# Antibody variants against ubiquitin-related modifier 1 homolog

Our target is ubiquitin-related modifier 1 homolog, from Mesangiospermae.

Here is its sequence: MLLFLLVSKLCRFSDMKLTVEFGGGLELLCNSVKIHNVNVELQSGAEKLTMKDLLSWIRTNLIKERPEMFMKGDTVRPGVLALVNDCDWELSGQLDTTLEEKDVVVFISTLHGG

Here is our starting Fv, numbered sequentially along each chain: VH: EVQLVQSGAEVKKPGSSVKVSCKASGGSFRNYVISWVRQAPGQGLEWMGVILPILGLPDYAQKFQGRVTITADESTSTAYMELSSLRSEDTAVYYCARAPTPEGIGPFDYWGQGTLVTVSS VL: NFMLTQPHSVSESPGKTVTISCTRSSGSIFYFGAQWYQQRPGSAPTTVIYRDDKRPSGVPDRFSGSIDSSSNSASLTISGLKTEDEADYYCQSVSYSLATIVFGGGTKLTVL

Predicted structure:
């Protein structure tokens, strides 16, 4: 038990395993796939990713069409909710939020008129 | 060149113990865990336990808890596995295998040549 | 505990492609990861794939690994089969929370 815990803290992978989920119609931009289990390459020498890094990766690797429906500039468009492990990213630094191995990141487009 | 060299084959009687050695050469010993895996004749691989040599910290598969002791000597870059109260079912080839700790415990990068332990009445 | 299930045997002709499956009974195989080992007769295992899809130095790129999260399985794919690929293949996964390492039952690959 203790050995497995200690070694898990020593891991330094060249990529990071993440789950990316889309809702509120955003999945349509990714061939209607809601849940993506992805290995995201770390920058040379980096230990962690930020949400800014992940958004750039998502734009390049998952978004198949109409990226403006998901992002504006380097961030999500207004009306897209971003959660990291069920917590609104506002509480952890938005684009500067640091991601951990096996984090679950959820993007949900909020609909008007609700 | 990384090598894990194990001690030679042994023939044992039921109820006795065996201690197999695994000497690492050609690479660092510090940043690796050493696992022990056995393979009965015609059977698959079975994990027995692991040690982090720099801390002398072992962990054992539940099946072998109480019968297996895994140790390491950092000064000689050698790991040891001792299995007690031997039975005929313990007849197997015993392997040591290492994993670099940055990759976790499971991904083994090198395996020893194996040590045949035969338990016969 | 969890199990890893592999087919007992597969066969294919030289130059063709074979895929060996490995299904994890509980816990996400994506979360915990999968490794693949080749064992030729009379020899110790050697690693052909680690952390799902990564090849150690010296392993030909015709060996590839993948994960299918919907079936909770890992796959080893060997393209351009050669007679030297005839071996037993084992998948392996871990549970850090259960403090255990588990191997699949092994698959005998025959190259006809």
């Amino acid at each position: 038990m203790l050995l497995f815990l200690l070694v898990s803290k020593l891991c330094r992978f060249s990529d990071m395993k993440l789950t990316v989920e889309f809702g509120g119609g955003l999945e349509l931009l990714c061939n209607s796939v809601k849940i993506h289990n992805v290995n995201v390459e770390l920058q040379s020498g980096a230990e962690k990713l930020t949400m800014k890094d992940l958004l750039s990766w998502i734009r390049t690797n998952l978004i198949k069409e109409r990226p403006e429906m998901f992002m504006k500039g380097d961030t999500v468009r207004p009306g897209v909710l971003a959660l990291v492990n069920d917590c609104d990213w506002e509480l952890s630094g938005q684009l500067d939020t640091t991601l951990e191995e096996k984090d679950v990141v959820v993007f949900i487009s909020t609909l008007h008129g609700g | 060149e990384v090598q894990l060299v194990q001690s030679g084959a042994e023939v044992k009687k039921p109820g006795s113990s065996v201690k197999v050695s695994c000497k690492a050469s050609g690479g660092s010993f510090r940043n690796y865990v050493i696992s022990w895996v056995r393979q009965a004749p015609g059977q698959g691989l079975e994990w027995m336990g692991v040690i982090l040599p720099i801390l002398g910290l072992p962990d054992y598969a539940q099946k072998f808890q109480g019968r297996v002791t895994i140790t390491a000597d950092e000064s000689t870059s050698t790991a040891y596995m001792e299995l007690s109260s031997l039975r005929s079912e313990d007849t197997a080839v015993y392997y040591c295998a290492r994993a670099p700790t940055p990759e976790g415990i499971g991904p083994f990068d090198y395996w020893g040549q194996g040590t045949l332990v035969t338990v016969s009445s | 505990n969890f199990m890893l299930t592999q087919p007992h045997s597969v066969s294919e002709s030289p130059g063709k492609t074979v895929t060996i499956s490995c299904t994890r009974s509980s816990g996400s195989i994506f979360y915990f990861g999968a490794q693949w080992y080749q064992q030729r007769p009379g020899s110790a295992p050697t690693t052909v794939i680690y952390r799902d899809d990564k090849r150690p130095s010296g392993v030909p790129d015709r060996f590839s690994g993948s994960i299918d999260s919907s079936s909770n399985s890992a796959s080893l794919t060997i393209s351009g089969l050669k007679t030297e690929d005839e071996a037993d293949y084992y998948c392996q996964s871990v549970s850090y929370s259960l403090a255990t390492i588990v191997f699949g039952g092994g698959t005998k690959l025959t190259v006809l």

Every structure and binding effect we discuss is a computational prediction, not a measurement.

## 1. VL position 99

We begin with A to W at VL position 99, where alanine rests against target M1 and F4. Predicted affinity decreases. No reliable pose emerges, but tryptophan may be too bulky here.

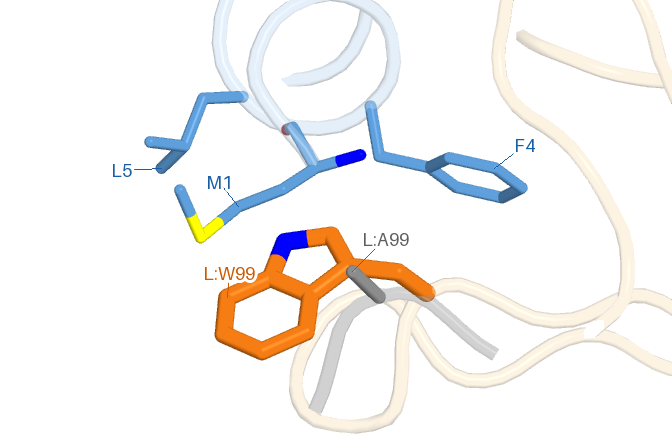
VL A to W at position 99, old side chain gray and new orange, with target M1, F4 and L5 in blue. In every panel, a dashed line is a polar contact in that particular model; the description keeps to bonds found in a majority of the models.

## 2. VL positions 30 and 101

Next, VL takes F to I at position 30 and I to Q at position 101. F30 lies against target K17, N37 and V38, while I101 grazes target F4. Computed binding goes down sharply. Without a dependable pose, we can only suspect lost nonpolar packing.

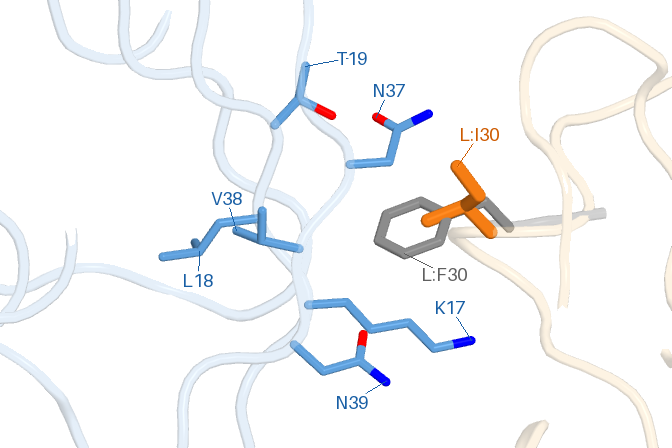
VL F to I at position 30, overlaid on the earlier pose near target K17, N37 and V38.

## 3. VL positions 96 and 100

Still in VL, we try Y to V at position 96 and T to W at position 100. Y96 contacts target F4 and S8, and T100 brushes that same phenylalanine. The pair is predicted to destabilize the complex severely. The pose is uncertain; lost aromatic contact or crowding could be responsible.

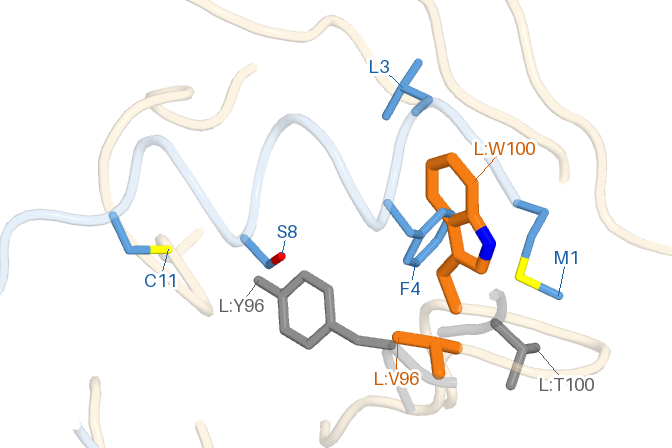
VL Y to V at position 96 and T to W at position 100, overlaid on the earlier pose near target F4 and S8.

## 4. VH positions 58 and 101

Now VH takes P to T at position 58 and T to I at position 101. P58 skims target L3, and T101 meets target V7 and L10. Predicted affinity increases, making this the current lead.

VH T58 stays peripheral, VH I101 packs against target L10 alone, and VL D52 gains a hydrogen bond to target N39. Isoleucine plausibly suits the nonpolar helix, though neither mutation is tested alone.

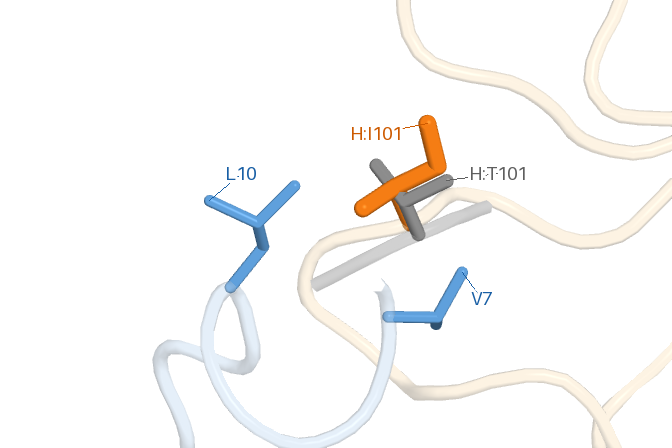
VH T to I at position 101, with target V7 and L10.

## 5. VH positions 33 and 100

Consider V to F at VH position 33 with P to G at position 100. V33 lightly touches target L3 and V7; P100 has no lasting contact. This variant is far less likely to bind, by the model. It cannot be placed confidently, so crowding and a loosened loop remain guesses.

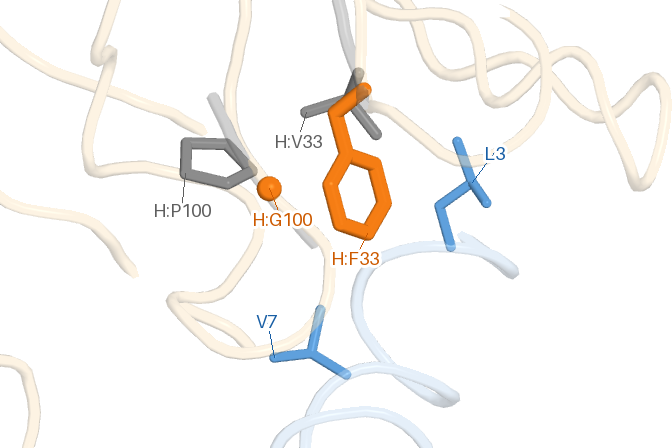
VH V to F at position 33 and P to G at position 100, with target L3 and V7.

## 6. VH position 104

What about G to A at VH position 104, which just reaches target V7 and C11? It is predicted to be very harmful. We have no trustworthy pose, but the loop may need glycine's small size or backbone freedom.

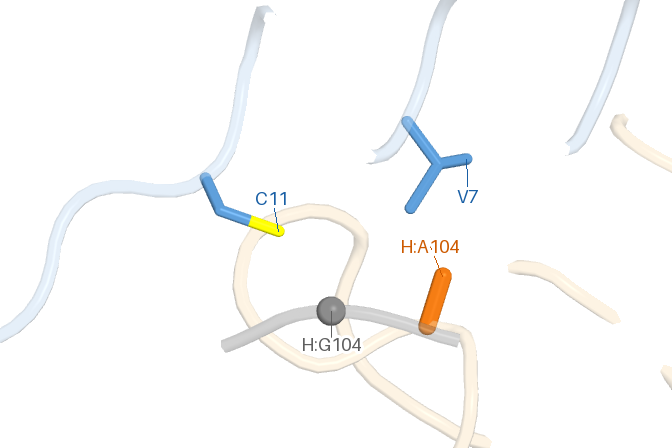
VH G to A at position 104, with target V7 and C11.

## 7. VL position 32

We turn to F to D at VL position 32, where the ring grazes target K17. Computed binding goes up, and this becomes the current lead.

The aspartate makes no steady contact, but VL Y31 now packs against target K17 and hydrogen-bonds to target T19, while VL D52 loses its bond to target N39. The benefit may be indirect, through loop adjustment.

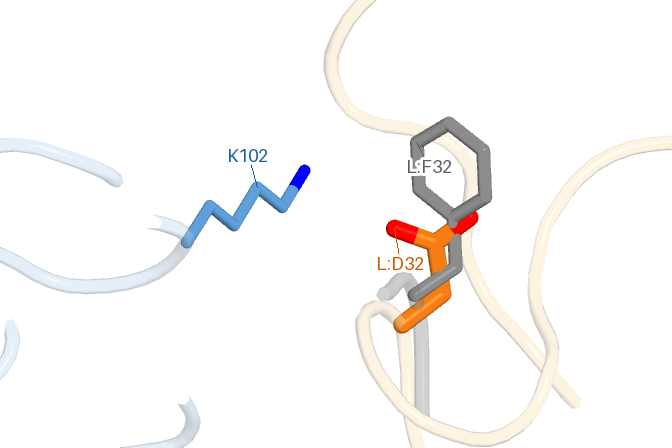
VL F to D at position 32, with target K102.

## 8. VH position 55, VL position 31

Here we pair L to V at VH position 55 with Y to W at VL position 31. The leucine brushes target L6; the tyrosine contacts target K17, T19 and K102. The pair is predicted to stabilize the complex, so both join the current lead.

VH V55 has no steady contact. VL W31 gives up the hydrogen bond to target T19 but covers target K17, L18, N37 and K102. Broader packing is a plausible reason, although the VH mutation may contribute.

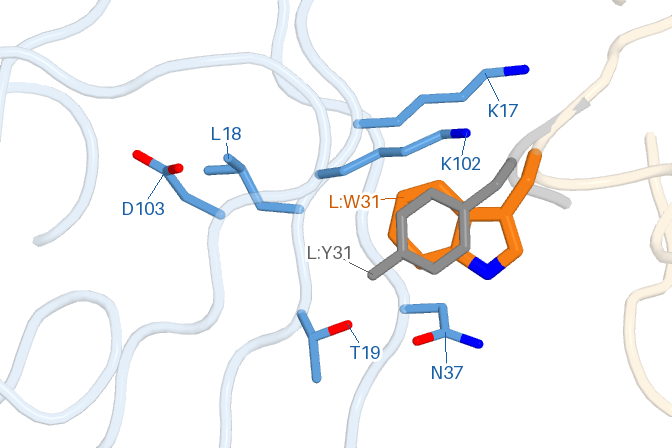
VL Y to W at position 31, with target K17, L18, N37 and K102.

## 9. VH position 50, VL position 51

Next come V to S at VH position 50 and R to Y at VL position 51. The valine meets target L3; the arginine contacts target F13 and forms salt bridges with target D15 and E101. Predicted affinity decreases steeply.

Serine hardly reaches L3, and tyrosine keeps only F13. Lost charge pairing and weaker packing may both matter.

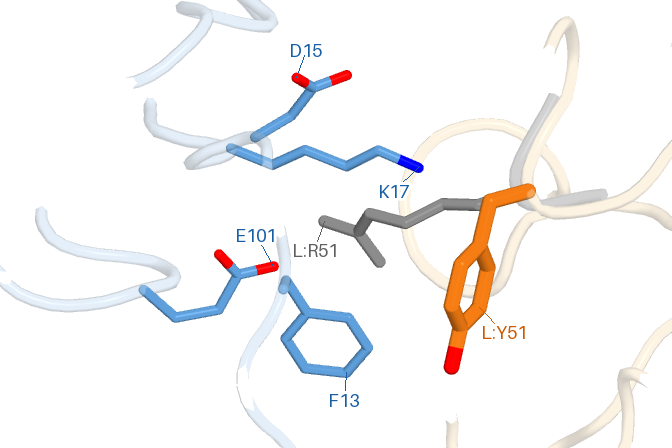
VL R to Y at position 51, with target F13, D15, K17 and E101.

## 10. VH position 101

Now take I to E at VH position 101, which sits against target L10. Computed binding goes down. Glutamate holds no steady contact, suggesting that a charge suits this nonpolar spot poorly.

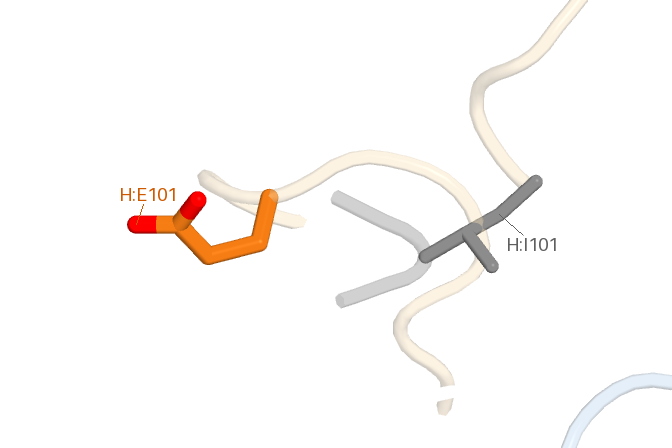
VH I to E at position 101, with the old binder overlaid on the new pose and no target residue close enough to draw.

## 11. VH position 57, VL position 95

We combine L to V at VH position 57 with S to D at VL position 95. The leucine contacts target L2 and L3; the serine skims target F4. Predicted affinity is essentially unchanged, and the current lead stays. Both replacements preserve those contacts, which probably explains the tolerance.

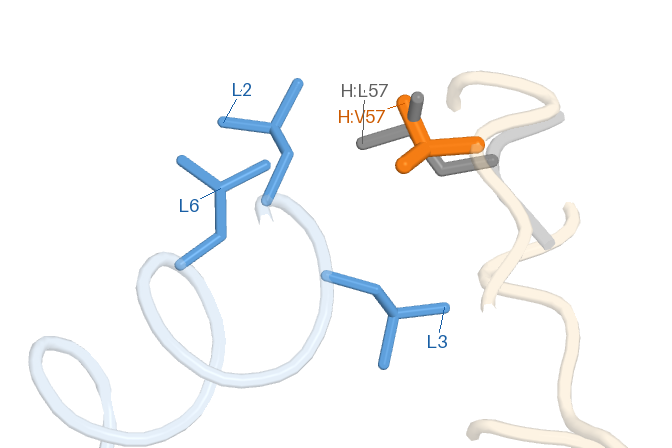
VH L to V at position 57, with target L2, L3 and L6.

## 12. VL positions 31 and 52

VL now takes W to F at position 31 and D to N at position 52. W31 covers target K17, L18, N37 and K102, and D52 forms a salt bridge with that K17. The variant is less likely to bind, by the model.

Phenylalanine keeps the same partners, but asparagine loses the bridge, and VL R51 loses its own to target E101. Weaker charge pairing seems the likelier cause.

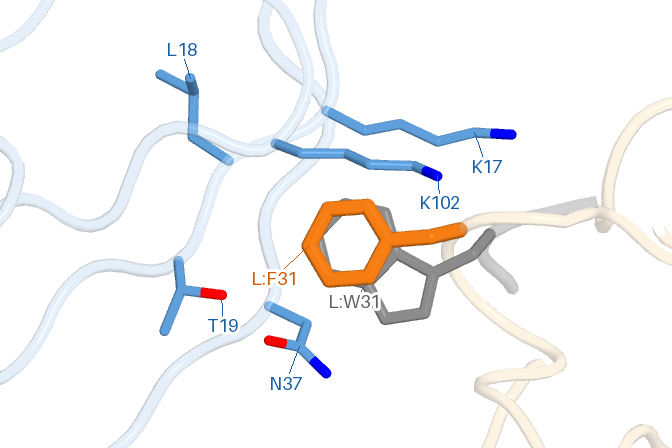
VL W to F at position 31, with target K17, L18, N37 and K102.

## 13. VL positions 30 and 99

Suppose VL takes F to W at position 30 and A to L at position 99. F30 meets target K17, N37 and V38; A99 meets target M1 and F4. This is predicted to be harmful.

Both keep their partners and tryptophan adds target N39, but VL I101 loses contact with target F4, and VH D59 loses a hydrogen bond to target L3. Perhaps the larger leucine disturbs its neighbours.

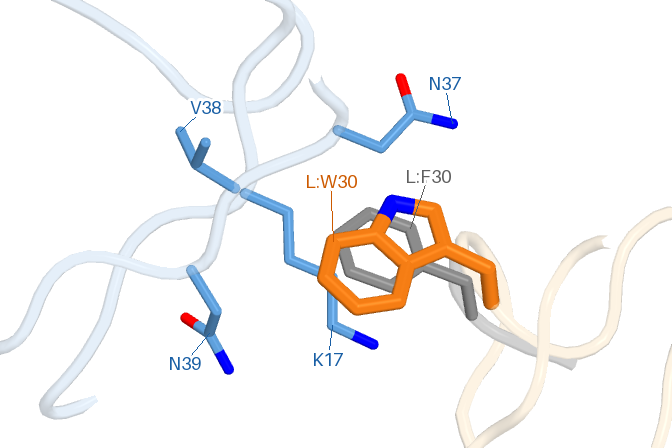
VL F to W at position 30, with target K17, N37, V38 and N39.

## 14. VH position 102, VL position 31

This time, P to D at VH position 102 accompanies W to F at VL position 31. The proline's backbone hydrogen-bonds to target R12; the tryptophan spans target K17, L18, N37 and K102. Computed binding holds about level, so we keep the current lead.

These contacts survive, and aspartate also packs against R12. Phenylalanine's apparent harmlessness points toward VL position 52 as the trouble in variant 12.

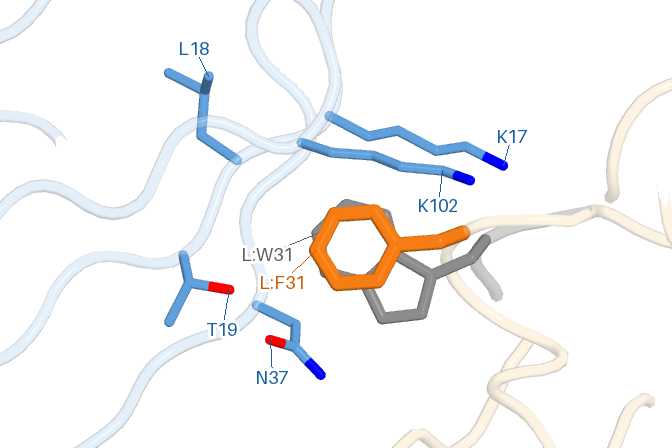
VL W to F at position 31, with target K17, L18, N37 and K102.

## 15. VH position 105, VL position 30

We try I to V at VH position 105 and F to V at VL position 30. The isoleucine touches target L3, F4 and V7; the phenylalanine touches target K17, N37 and V38. Predicted affinity decreases greatly.

VH V105 loses target L3. VL V30 keeps its backbone hydrogen bond to target K17 but packs only against target N37. Both side chains may be too short.

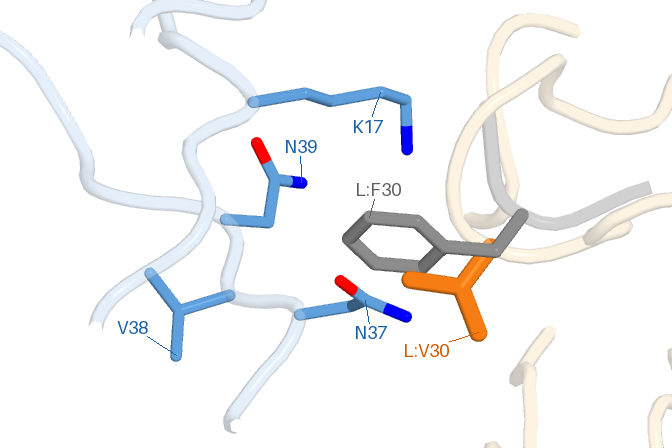
VL F to V at position 30, with target K17, N37, V38 and N39.

## 16. VL position 30

Consider F to H at VL position 30, again facing target K17, N37 and V38. The mutation is predicted to destabilize the complex. Histidine retains those partners, so contacts alone don't explain this; its smaller, more polar ring may pack less well.

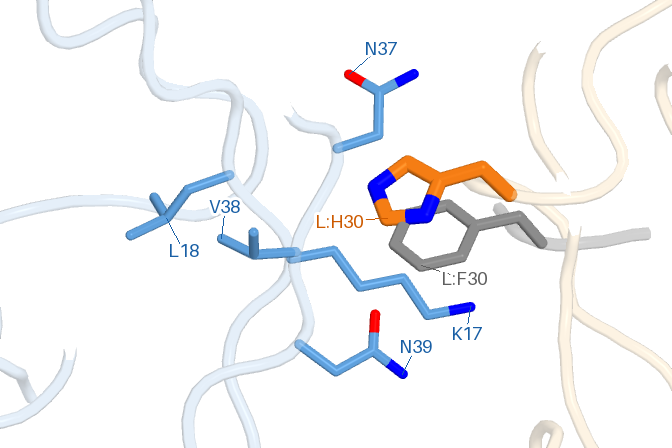
VL F to H at position 30, with target K17, N37 and V38.

## What the predictions favor

Variant 8 is our best overall, with predicted affinity far above the start. It carries V55, T58 and I101 in VH, and W31 and D32 in VL.

Here is its sequence: VH: EVQLVQSGAEVKKPGSSVKVSCKASGGSFRNYVISWVRQAPGQGLEWMGVILPIVGLTDYAQKFQGRVTITADESTSTAYMELSSLRSEDTAVYYCARAPIPEGIGPFDYWGQGTLVTVSS VL: NFMLTQPHSVSESPGKTVTISCTRSSGSIFWDGAQWYQQRPGSAPTTVIYRDDKRPSGVPDRFSGSIDSSSNSASLTISGLKTEDEADYYCQSVSYSLATIVFGGGTKLTVL

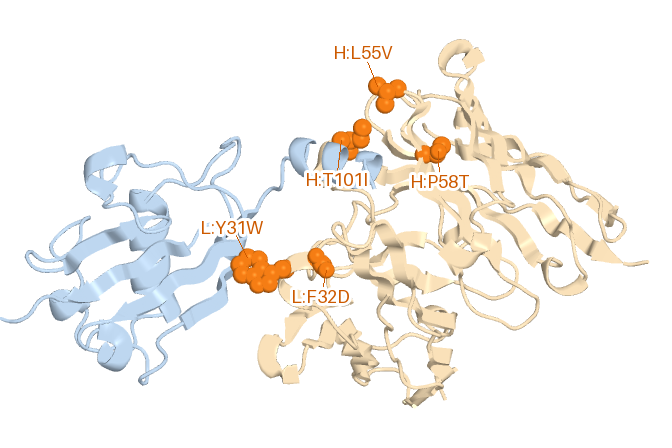
The final complex, target pale blue and binder pale orange, with side chains that differ from the start as orange spheres.

So what does this target want? Against its helical L3, F4, V7 and L10, the predictions favor nonpolar and aromatic side chains: VH V50, I101 and I105, and VL Y96. Beside these, they favor staying small at VH G104 and VL A99.

Along the target's strands, around K17 and N37, they favor phenylalanine at VL position 30, tryptophan or phenylalanine at 31, and aspartate over phenylalanine at 32. They also favor complementary charges, with VL R51 facing target D15 and E101, and VL D52 facing target K17.

Several of these preferences rest on paired mutations. Taken together, the predictions argue against enlarging the small residues, shrinking the central packing residues, placing an acid beside target L10, or removing those salt bridges.